The target was the C1q-related factor-like protein of the clam Ruditapes philippinarum: MDAHLEHAGIHQTVVFDVVVTNLGNGYNKHFGVFVAPVTGTYVFSTTLVSYNFASTHAQFLVNGTAISNMYVSSGNSGTGDDTTSQTIVLQLQQGDDVAIQNLDSDKGFLGASYSTFSGFLLYGGVSTSAIIGK

The starting design was a 75-residue minibinder: SLEEVIAESERLLRELYKKHGQPVVVAYLGPPRSGPPPGMKETPEQRAAREEAARQRLIAQQRAHMAIIRAALAQ

Backbone model:
Amino acid sequence: MDAHLEHAGIHQTVVFDVVVTNLGNGYNKHFGVFVAPVTGTYVFSTTLVSYNFASTHAQFLVNGTAISNMYVSSGNSGTGDDTTSQTIVLQLQQGDDVAIQNLDSDKGFLGASYSTFSGFLLYGGVSTSAIIGK
Amino acid sequence: SLEEVIAESERLLRELYKKHGQPVVVAYLGPPRSGPPPGMKETPEQRAAREEAARQRLIAQQRAHMAIIRAALAQ
């Protein structure tokens, strides 16, 4: 008996299961979701890889809503491999989640083994200047 | 090297934290360490090339991120 996740669910989400760095514990590799630990401005970068003339359609999700689309086609590359990269700057509230969702169920993201996903907090949501007064 | 670039990126983020009183939050995911994707075959030469390409992409991402962090530190 399997539980279903309310957002994209594990079956559709690209899981980056090798964690080089996860300071602040924003990334949950069991669900493939980055959850903003604090409100702020975040920078995210991803590279997706397709193999052997496969094509892949994916979406960048915030709280389950697609904010950007990614398409990788290697049909005419001659090598069978191709990549796409994207960098997105997002204003997130604490608890907002970010994920990559695969829309091509029969192809999968073959690039989970060679793809990358990075994110960091650029400006925190701490607002102290308005308190200074005179 | 990737390790050196990651260490420098983390040092710069900690400096940004100290300057602005914000927590360090960063995730870098996915240099390749696994075999061929499920249902796909690759030669050892293809695997080595793909692993190297992925490492270089992550290095390039980290350097781009460091430039952004350095610009933020300069403010």
């Amino acid at each position: 008996m399997d539980a279903h996740l309310e957002h994209a669910g594990i079956h559709q989400t690209v899981v980056f299961d090798v964690v080089v760095t996860n300071l602040g514990n924003g990334y949950n590799k069991h669900f493939g979701v980055f959850v903003a630990p604090v409100t702020g401005t975040y920078v995210f970068s991803t590279t997706l890889v397709s193999y052997n003339f496969a094509s892949t359609h994916a979406q960048f999700l915030v709280n389950g809503t697609a904010i950007s689309n990614m398409y990788v086609s290697s049909g005419n590359s001659g090598t069978g491999d191709d990549t796409t990269s994207q960098t997105i700057v997002l204003q997130l509230q604490q608890g907002d989640d970010v994920a990559i969702q695969n829309l091509d169920s029969d192809k999968g993201f073959l690039g989970a083994s060679y793809s990358t996903f990075s994110g960091f907090l650029l400006y925190g949501g701490v607002s102290t200047s308005a308190i200074i007064g005179k | 090297s990737l390790e050196e670039v990651i260490a420098e990126s983390e040092r710069l983020l900690r400096e940004l934290y100290k300057k602005h009183g914000q927590p360090v939050v960063v995730a870098y995911l996915g240099p390749p360490r696994s075999g061929p994707p499920p249902g796909m075959k690759e030669t050892p030469e293809q695997r080595a090339a793909r692993e190297e390409a992925a490492r270089q992409r992550l290095i390039a991402q980290q350097r781009a991120h460091m430039a952004i962090i350095r610009a933020a530190l300069a403010q």

The site was mostly β-sheet. In the starting model, the binder's strand and the loop before it ran between two target segments, Val18–Leu23 and Phe117–Leu121, hydrogen bonding to the backbone of both. The binder's first helix lay against target Leu23, Phe120 and Leu122, and its second crossed the sheet from Tyr114, over polar Ser45, Thr116 and Ser118, to Tyr123. All structures and effects described here were computed, with predicted complexes judged at their interface, and none was measured.

## Variant 1

E10D, E42N and I69G together were predicted to be very harmful. In the first helix, Glu10 had hydrogen bonded to target Thr21; in a loop, Glu42 to target Tyr114; and in the second helix, Ile69 had rested on target Phe120. Every side chain became shorter, plausibly losing reach, but the complex could not be modelled reliably.

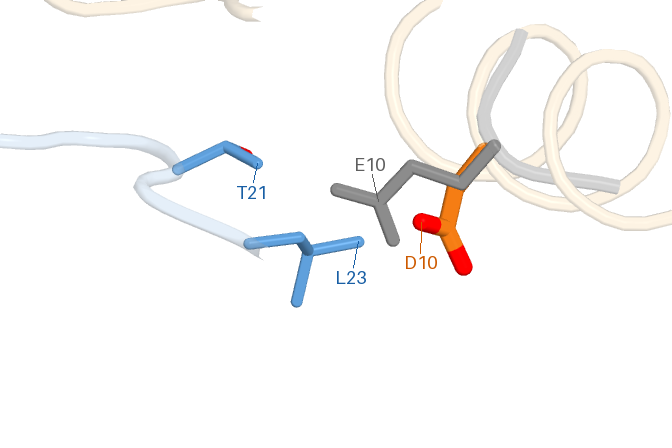
E10D overlaid on the parent pose near target Thr21 and Leu23, with the old side chain gray, the new orange and target residues blue. Throughout, dashed lines are the polar contacts of just the one model drawn; the description keeps to bonds found in a majority of the models.

## Variant 2

With E10W and Y28N, predicted affinity was far lower. Tryptophan removed the carboxylate that bonded to target Thr21, while asparagine removed a strand ring lying against target Thr21 and Ser118. No dependable pose emerged to separate the two effects.

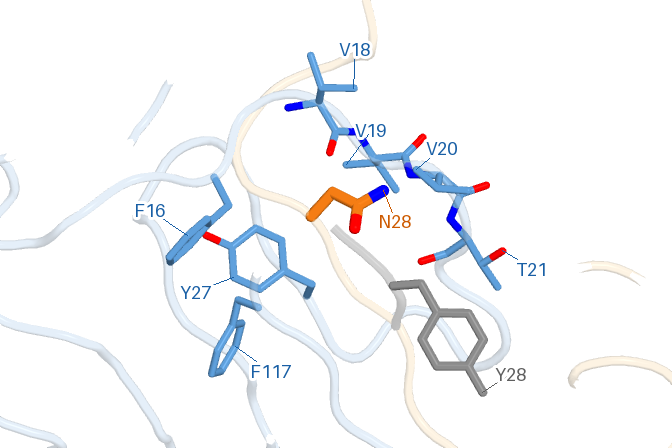
Y28N overlaid on the parent pose, near target Val20 and Thr21.

## Variant 3

R50I and H65F, both in the second helix, underperformed badly in silico, and the binder docked differently. Arg50 had formed a salt bridge with target Asp81 and leaned on Tyr51 and Tyr114; isoleucine reached only target Thr79. Phe65 still covered target Phe120 but could not donate histidine's hydrogen bond to Ser45. Either polar loss may have mattered.

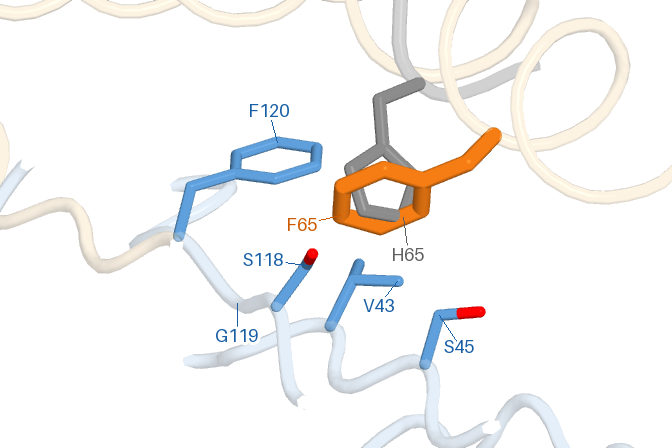
H65F with target Val43, Ser45, Ser118 and Phe120.

## Variant 4

P32Y, in the strand, was predicted to be helpful and gave the new parent sequence. Neither proline nor tyrosine did more than graze the target. Further along, however, binder Gly35 gained a backbone hydrogen bond to target Ser113, and binder Pro36 met target Tyr51. Releasing proline's constraint may have let this loop settle.

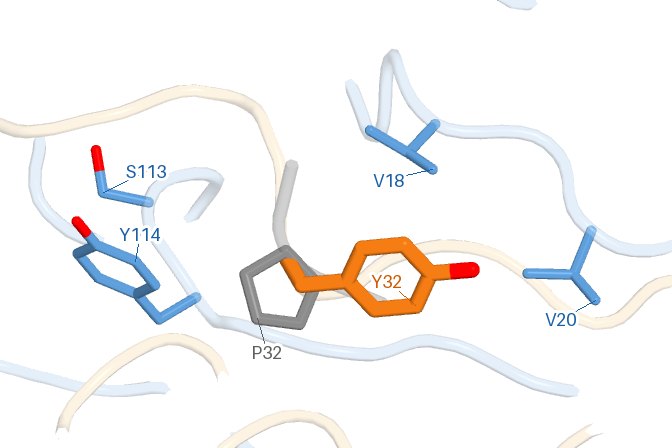
P32Y with target Val18, Val20, Ser113 and Tyr114.

## Variant 5

The loop substitutions Q22Y, S34Y and P37L were predicted to be harmless, but no improvement, and were not kept. Tyr22 retained glutamine's hydrogen bond to the target Gly124 backbone, though not to Leu122. Tyr34, like serine, only skimmed the surface, and Leu37 kept target Tyr51 while losing Phe109 and Leu110. These contacts seemed negotiable.

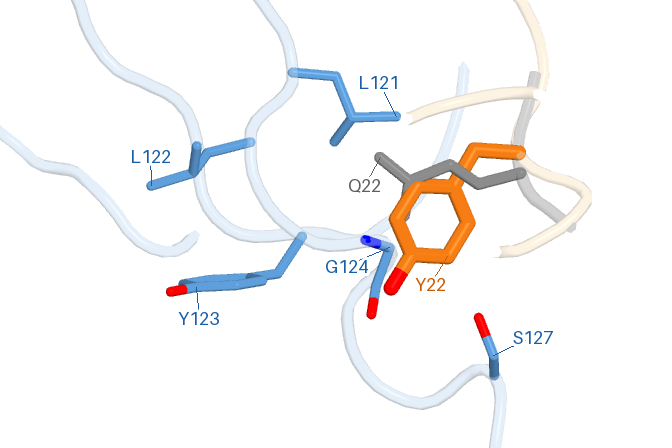
Q22Y beside target Leu122, Tyr123 and Gly124.

## Variant 6

V25P, just before the strand, left predicted affinity about the same, and the parent stayed. Val25 had touched target Phe34, Pro37 and Leu121 and bonded to the Leu121 backbone. Proline, which has no amide hydrogen, lost these contacts, but binder Val26 took over Pro37 and Leu121, apparently compensating.

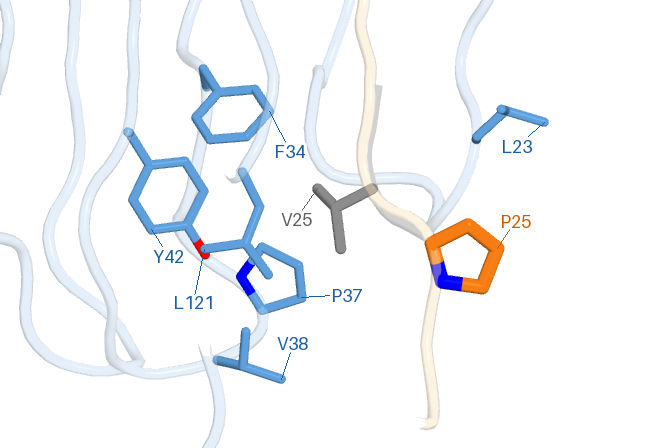
V25P with target Leu23, Phe34, Pro37 and Leu121.

## Variant 7

G30M, Q61R and Q75L were far inferior by the score, yielding no trustworthy pose. Gly30 had paired with the target Val18 backbone, Gln61 had hydrogen bonded to target Thr116 and Ser118, and terminal Gln75 had hardly made contact. Added bulk in the strand or beneath the second helix was a plausible cause.

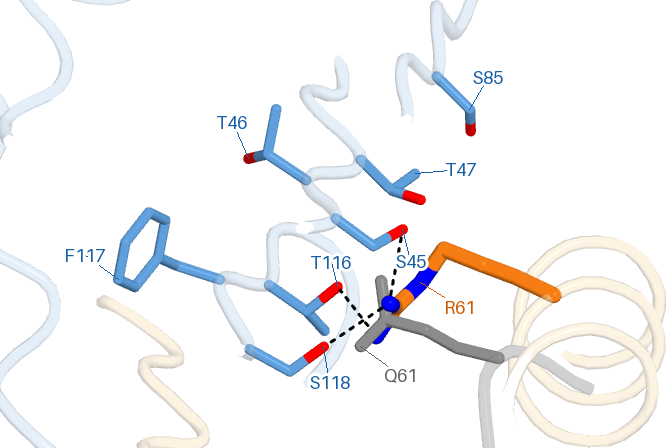
Q61R among target Ser45, Ser85, Thr116 and Ser118.

## Variant 8

A54R with H65F greatly lowered predicted affinity and changed the pose. In the second helix, Ala54 had fitted against target Tyr114; arginine instead found target Val49 and a salt bridge to Asp82. Phe65 again lacked the bond to target Ser45. The new salt bridge evidently did not make up for the disruption.

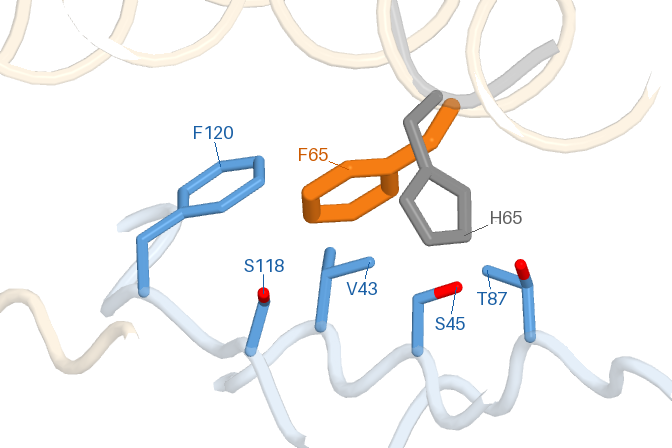
H65F with target Ser45, Ser118 and Phe120, the parent overlaid on the new pose.

## Variant 9

P23L and E51D were predicted to be strongly harmful. In the loop before the strand, Pro23 had nestled against target Val38 and Leu121, whereas leucine only brushed Leu121. Helical position 51 remained marginal to target Tyr114. Losing proline's fit and rigidity may have contributed, though the contacts hardly explained so large a drop.

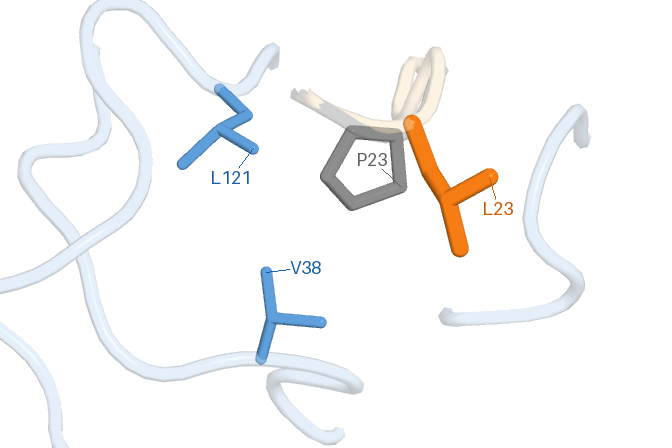
P23L beside target Val38 and Leu121.

## Variant 10

Q61R alone underperformed the parent in silico. From the second helix, glutamine had lain over target Ser45 and hydrogen bonded to Thr116 and Ser118. Arginine bonded to target Ser85 instead, and binder Gln62 also lost Ser118. A neutral amide, able to both donate and accept, seemed better matched to these hydroxyls than a long cation.

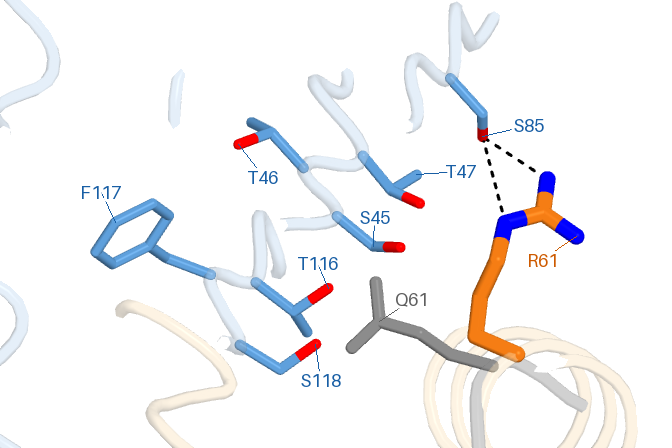
Q61R with target Ser45, Ser85, Thr116 and Ser118.

## Variant 11

R33F, at the end of the strand, was predicted to be very harmful. Arginine had lain against target Val18, a contact that phenylalanine might seem to suit. Yet the model could no longer place the binder with confidence, and the contacts offered no explanation.

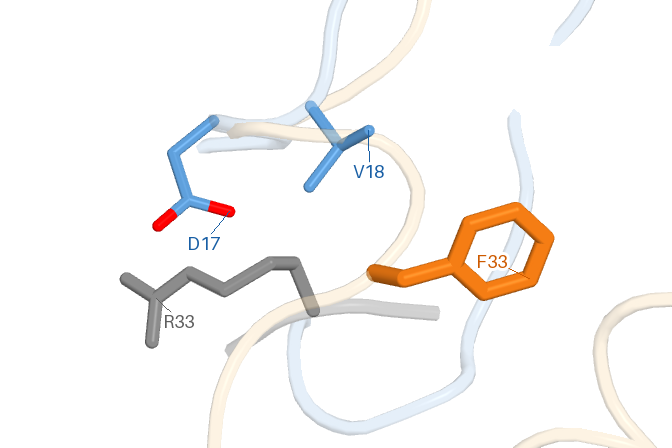
R33F overlaid on the parent pose, near target Asp17 and Val18.

## Variant 12

L13F with V26P was much inferior by the score. In the first helix, Phe13 kept leucine's contact with target Phe120. Pro26, just before the strand, lost valine's contacts with target Leu23 and Phe120 and its backbone bond to Leu23. Binder Val25 and Tyr28 lost backbone bonds too, suggesting that proline disturbed the pairing.

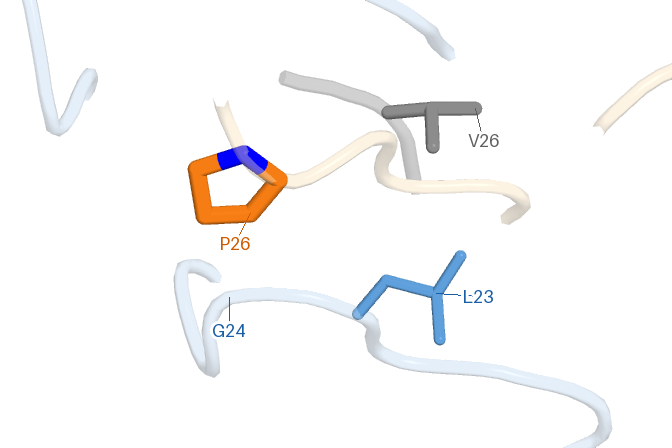
V26P near target Leu23 and Gly24, the parent overlaid on the new pose.

## Variant 13

Predicted affinity was far lower with V25F. The ring kept target Phe34 and reached Phe44 and Gly119, while its backbone switched partners from target Leu121 to Leu23. Binder Val26 lost target Phe120, and binder Ala27 lost target Phe34. Since proline had been tolerated here, bulk displacing the neighbours seemed the likelier problem.

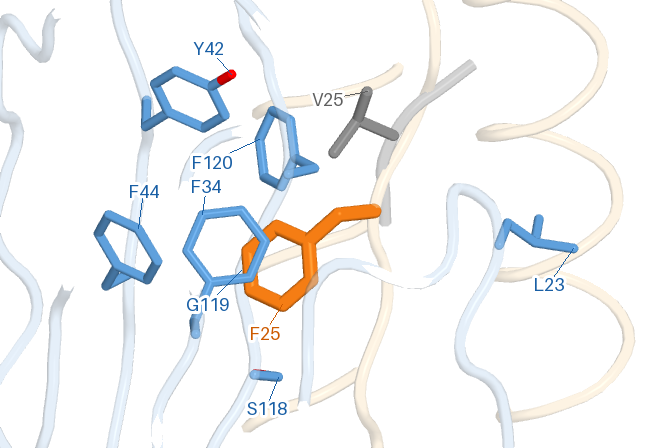
V25F with target Leu23, Phe34, Phe44 and Gly119.

## Variant 14

G35A, L58Y and H65F underperformed severely in silico, with no reliable pose. Gly35 had bonded through its loop backbone to target Ser113, while in the second helix Leu58 had touched target Thr116 and His65 had bonded to Ser45. All three variants containing H65F had fared badly, casting suspicion on it, although it was never isolated.

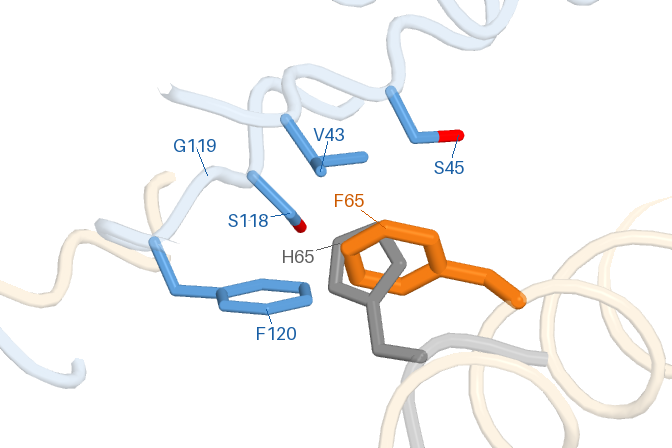
H65F among target Val43, Ser45, Ser118 and Phe120.

## Variant 15

I6V with R33Y raised predicted affinity, and both entered the parent sequence. In the first helix, the smaller Val6 drew back from target Val20. Tyr33 left arginine's partner, target Val18, for Tyr114, which binder Pro31 now also touched. Given the R33F result, a ring alone was apparently insufficient; the tyrosine hydroxyl or I6V may have made the difference.

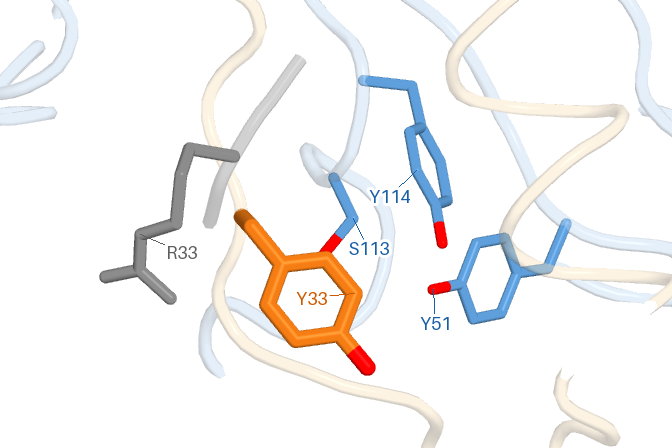
R33Y with target Tyr51, Ser113 and Tyr114, the parent overlaid on the new pose.

## Variant 16

A27Q and L29F, both in the strand, were inferior by the score. Gln27 lost alanine's contact with target Phe34 and backbone bond to Gly119. Leu29 had fitted among target Phe16, Val19, Tyr27 and Phe117; phenylalanine kept only Phe117 and lost the backbone bond to it. Together, the larger side chains probably kept the strand from seating.

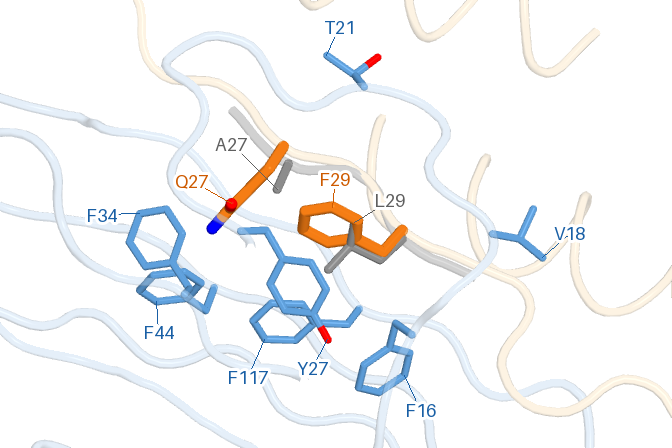
L29F and A27Q with target Phe16, Tyr27, Phe34 and Phe117.

## Variant 17

A27Q, G30A and P31A outperformed the parent in silico and were carried forward. The pose shifted, with the strand sliding two residues in register. Gln27 now paired with target Leu121 rather than Gly119, and touched Gly24 and Pro37. Ala30 paired with target Val20 and Thr21 instead of Val18. Ala31 exchanged proline's contact with target Tyr114 for Val19 and a backbone bond to Phe117.

Replacing proline freed an amide hydrogen, which may have favored this register, and the slide presumably gave glutamine room it had lacked in variant 16. No substitution could be credited alone.

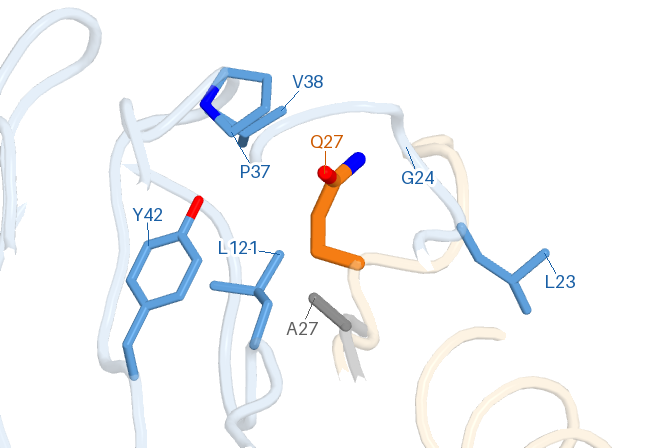
A27Q with target Gly24, Pro37 and Leu121, the parent overlaid on the new pose.

## Variant 18

S34N and L58N were predicted to be harmful, and shifted the pose. Just past the strand, Ser34 had bonded to target Asp17 through both hydroxyl and backbone; Asn34 made a backbone bond to target Ser113 instead. In the second helix, Asn58 largely lost leucine's contact with target Thr116. Either loss could have loosened the fit.

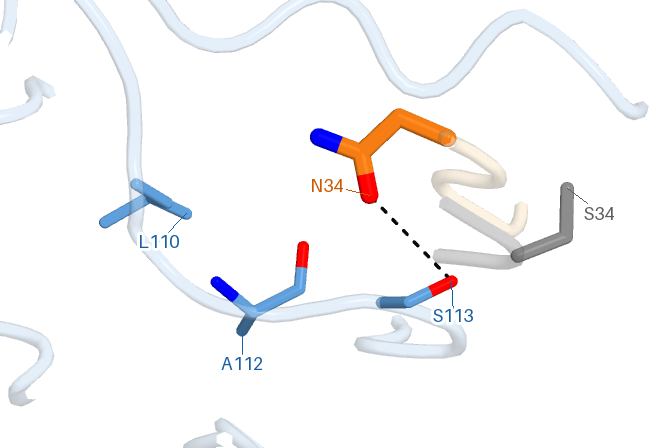
S34N near target Leu110, Ala112 and Ser113, the parent overlaid on the new pose.

## Variant 19

With L29Y and I69M, predicted affinity was lower. Met69 preserved the second helix's contact with target Phe120. Tyr29, however, abandoned leucine's contacts with target Tyr27 and Phe117, and paired with Val20 and Thr21 instead of Gly119. The strand appeared to slip, perhaps because the ring did not fit leucine's place.

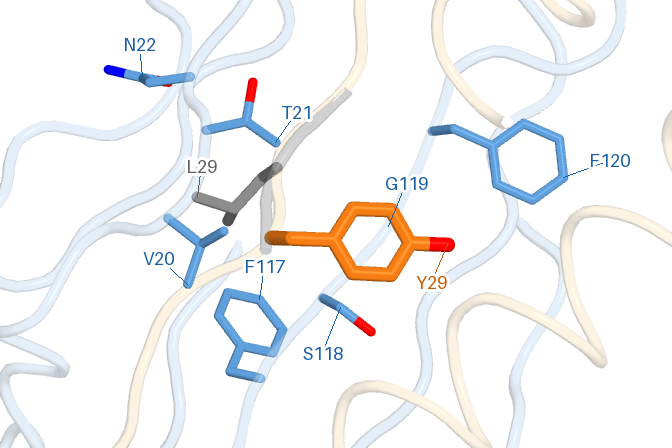
L29Y with target Val20, Thr21, Phe117 and Gly119.

## What the target wants

Variant 17 was the best overall, far superior to the start by the score and with a confidently predicted interface. It carried I6V, A27Q, G30A, P31A, P32Y and R33Y.

Its sequence was: SLEEVVAESERLLRELYKKHGQPVVVQYLAAYYSGPPPGMKETPEQRAAREEAARQRLIAQQRAHMAIIRAALAQ

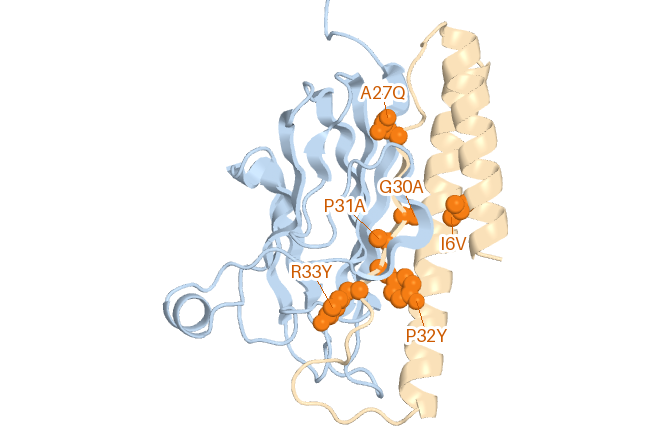
The final complex, with the target pale blue, the binder pale orange and side chains differing from the start as orange spheres.

Above all, the predictions favored a binder strand, residues 27–33, whose backbone paired with the target on both sides, along Asp17–Leu23 and Tyr114–Leu121. That meant no proline within the strand, alanines at 30 and 31, and leucine at 29 against target Tyr27 and Phe117. Binder Tyr28 covered target Thr21 and Leu23, Tyr32 covered Val18 and Thr116, and Tyr33 covered Phe16, while the small hydroxyl of Ser34 reached target Asp17.

The favored helices matched the surface beneath them. Binder Gln61, Gln62 and His65 supplied hydrogen bonds to the target's Ser45, Thr116 and Ser118 patch, while aliphatic Leu13, Leu16, Ile68 and Ile69 covered target Phe120 and Leu122. Binder Glu42, Arg50 and Ala54 gathered around target Tyr114.

The clearest substitutions to avoid, each predicted to be harmful alone in the parent tested, were arginine at 61 and phenylalanine at 25 or 33. Aromatics at 29, proline at 26 and phenylalanine at 65 were also disfavored, though only ever tried alongside other changes.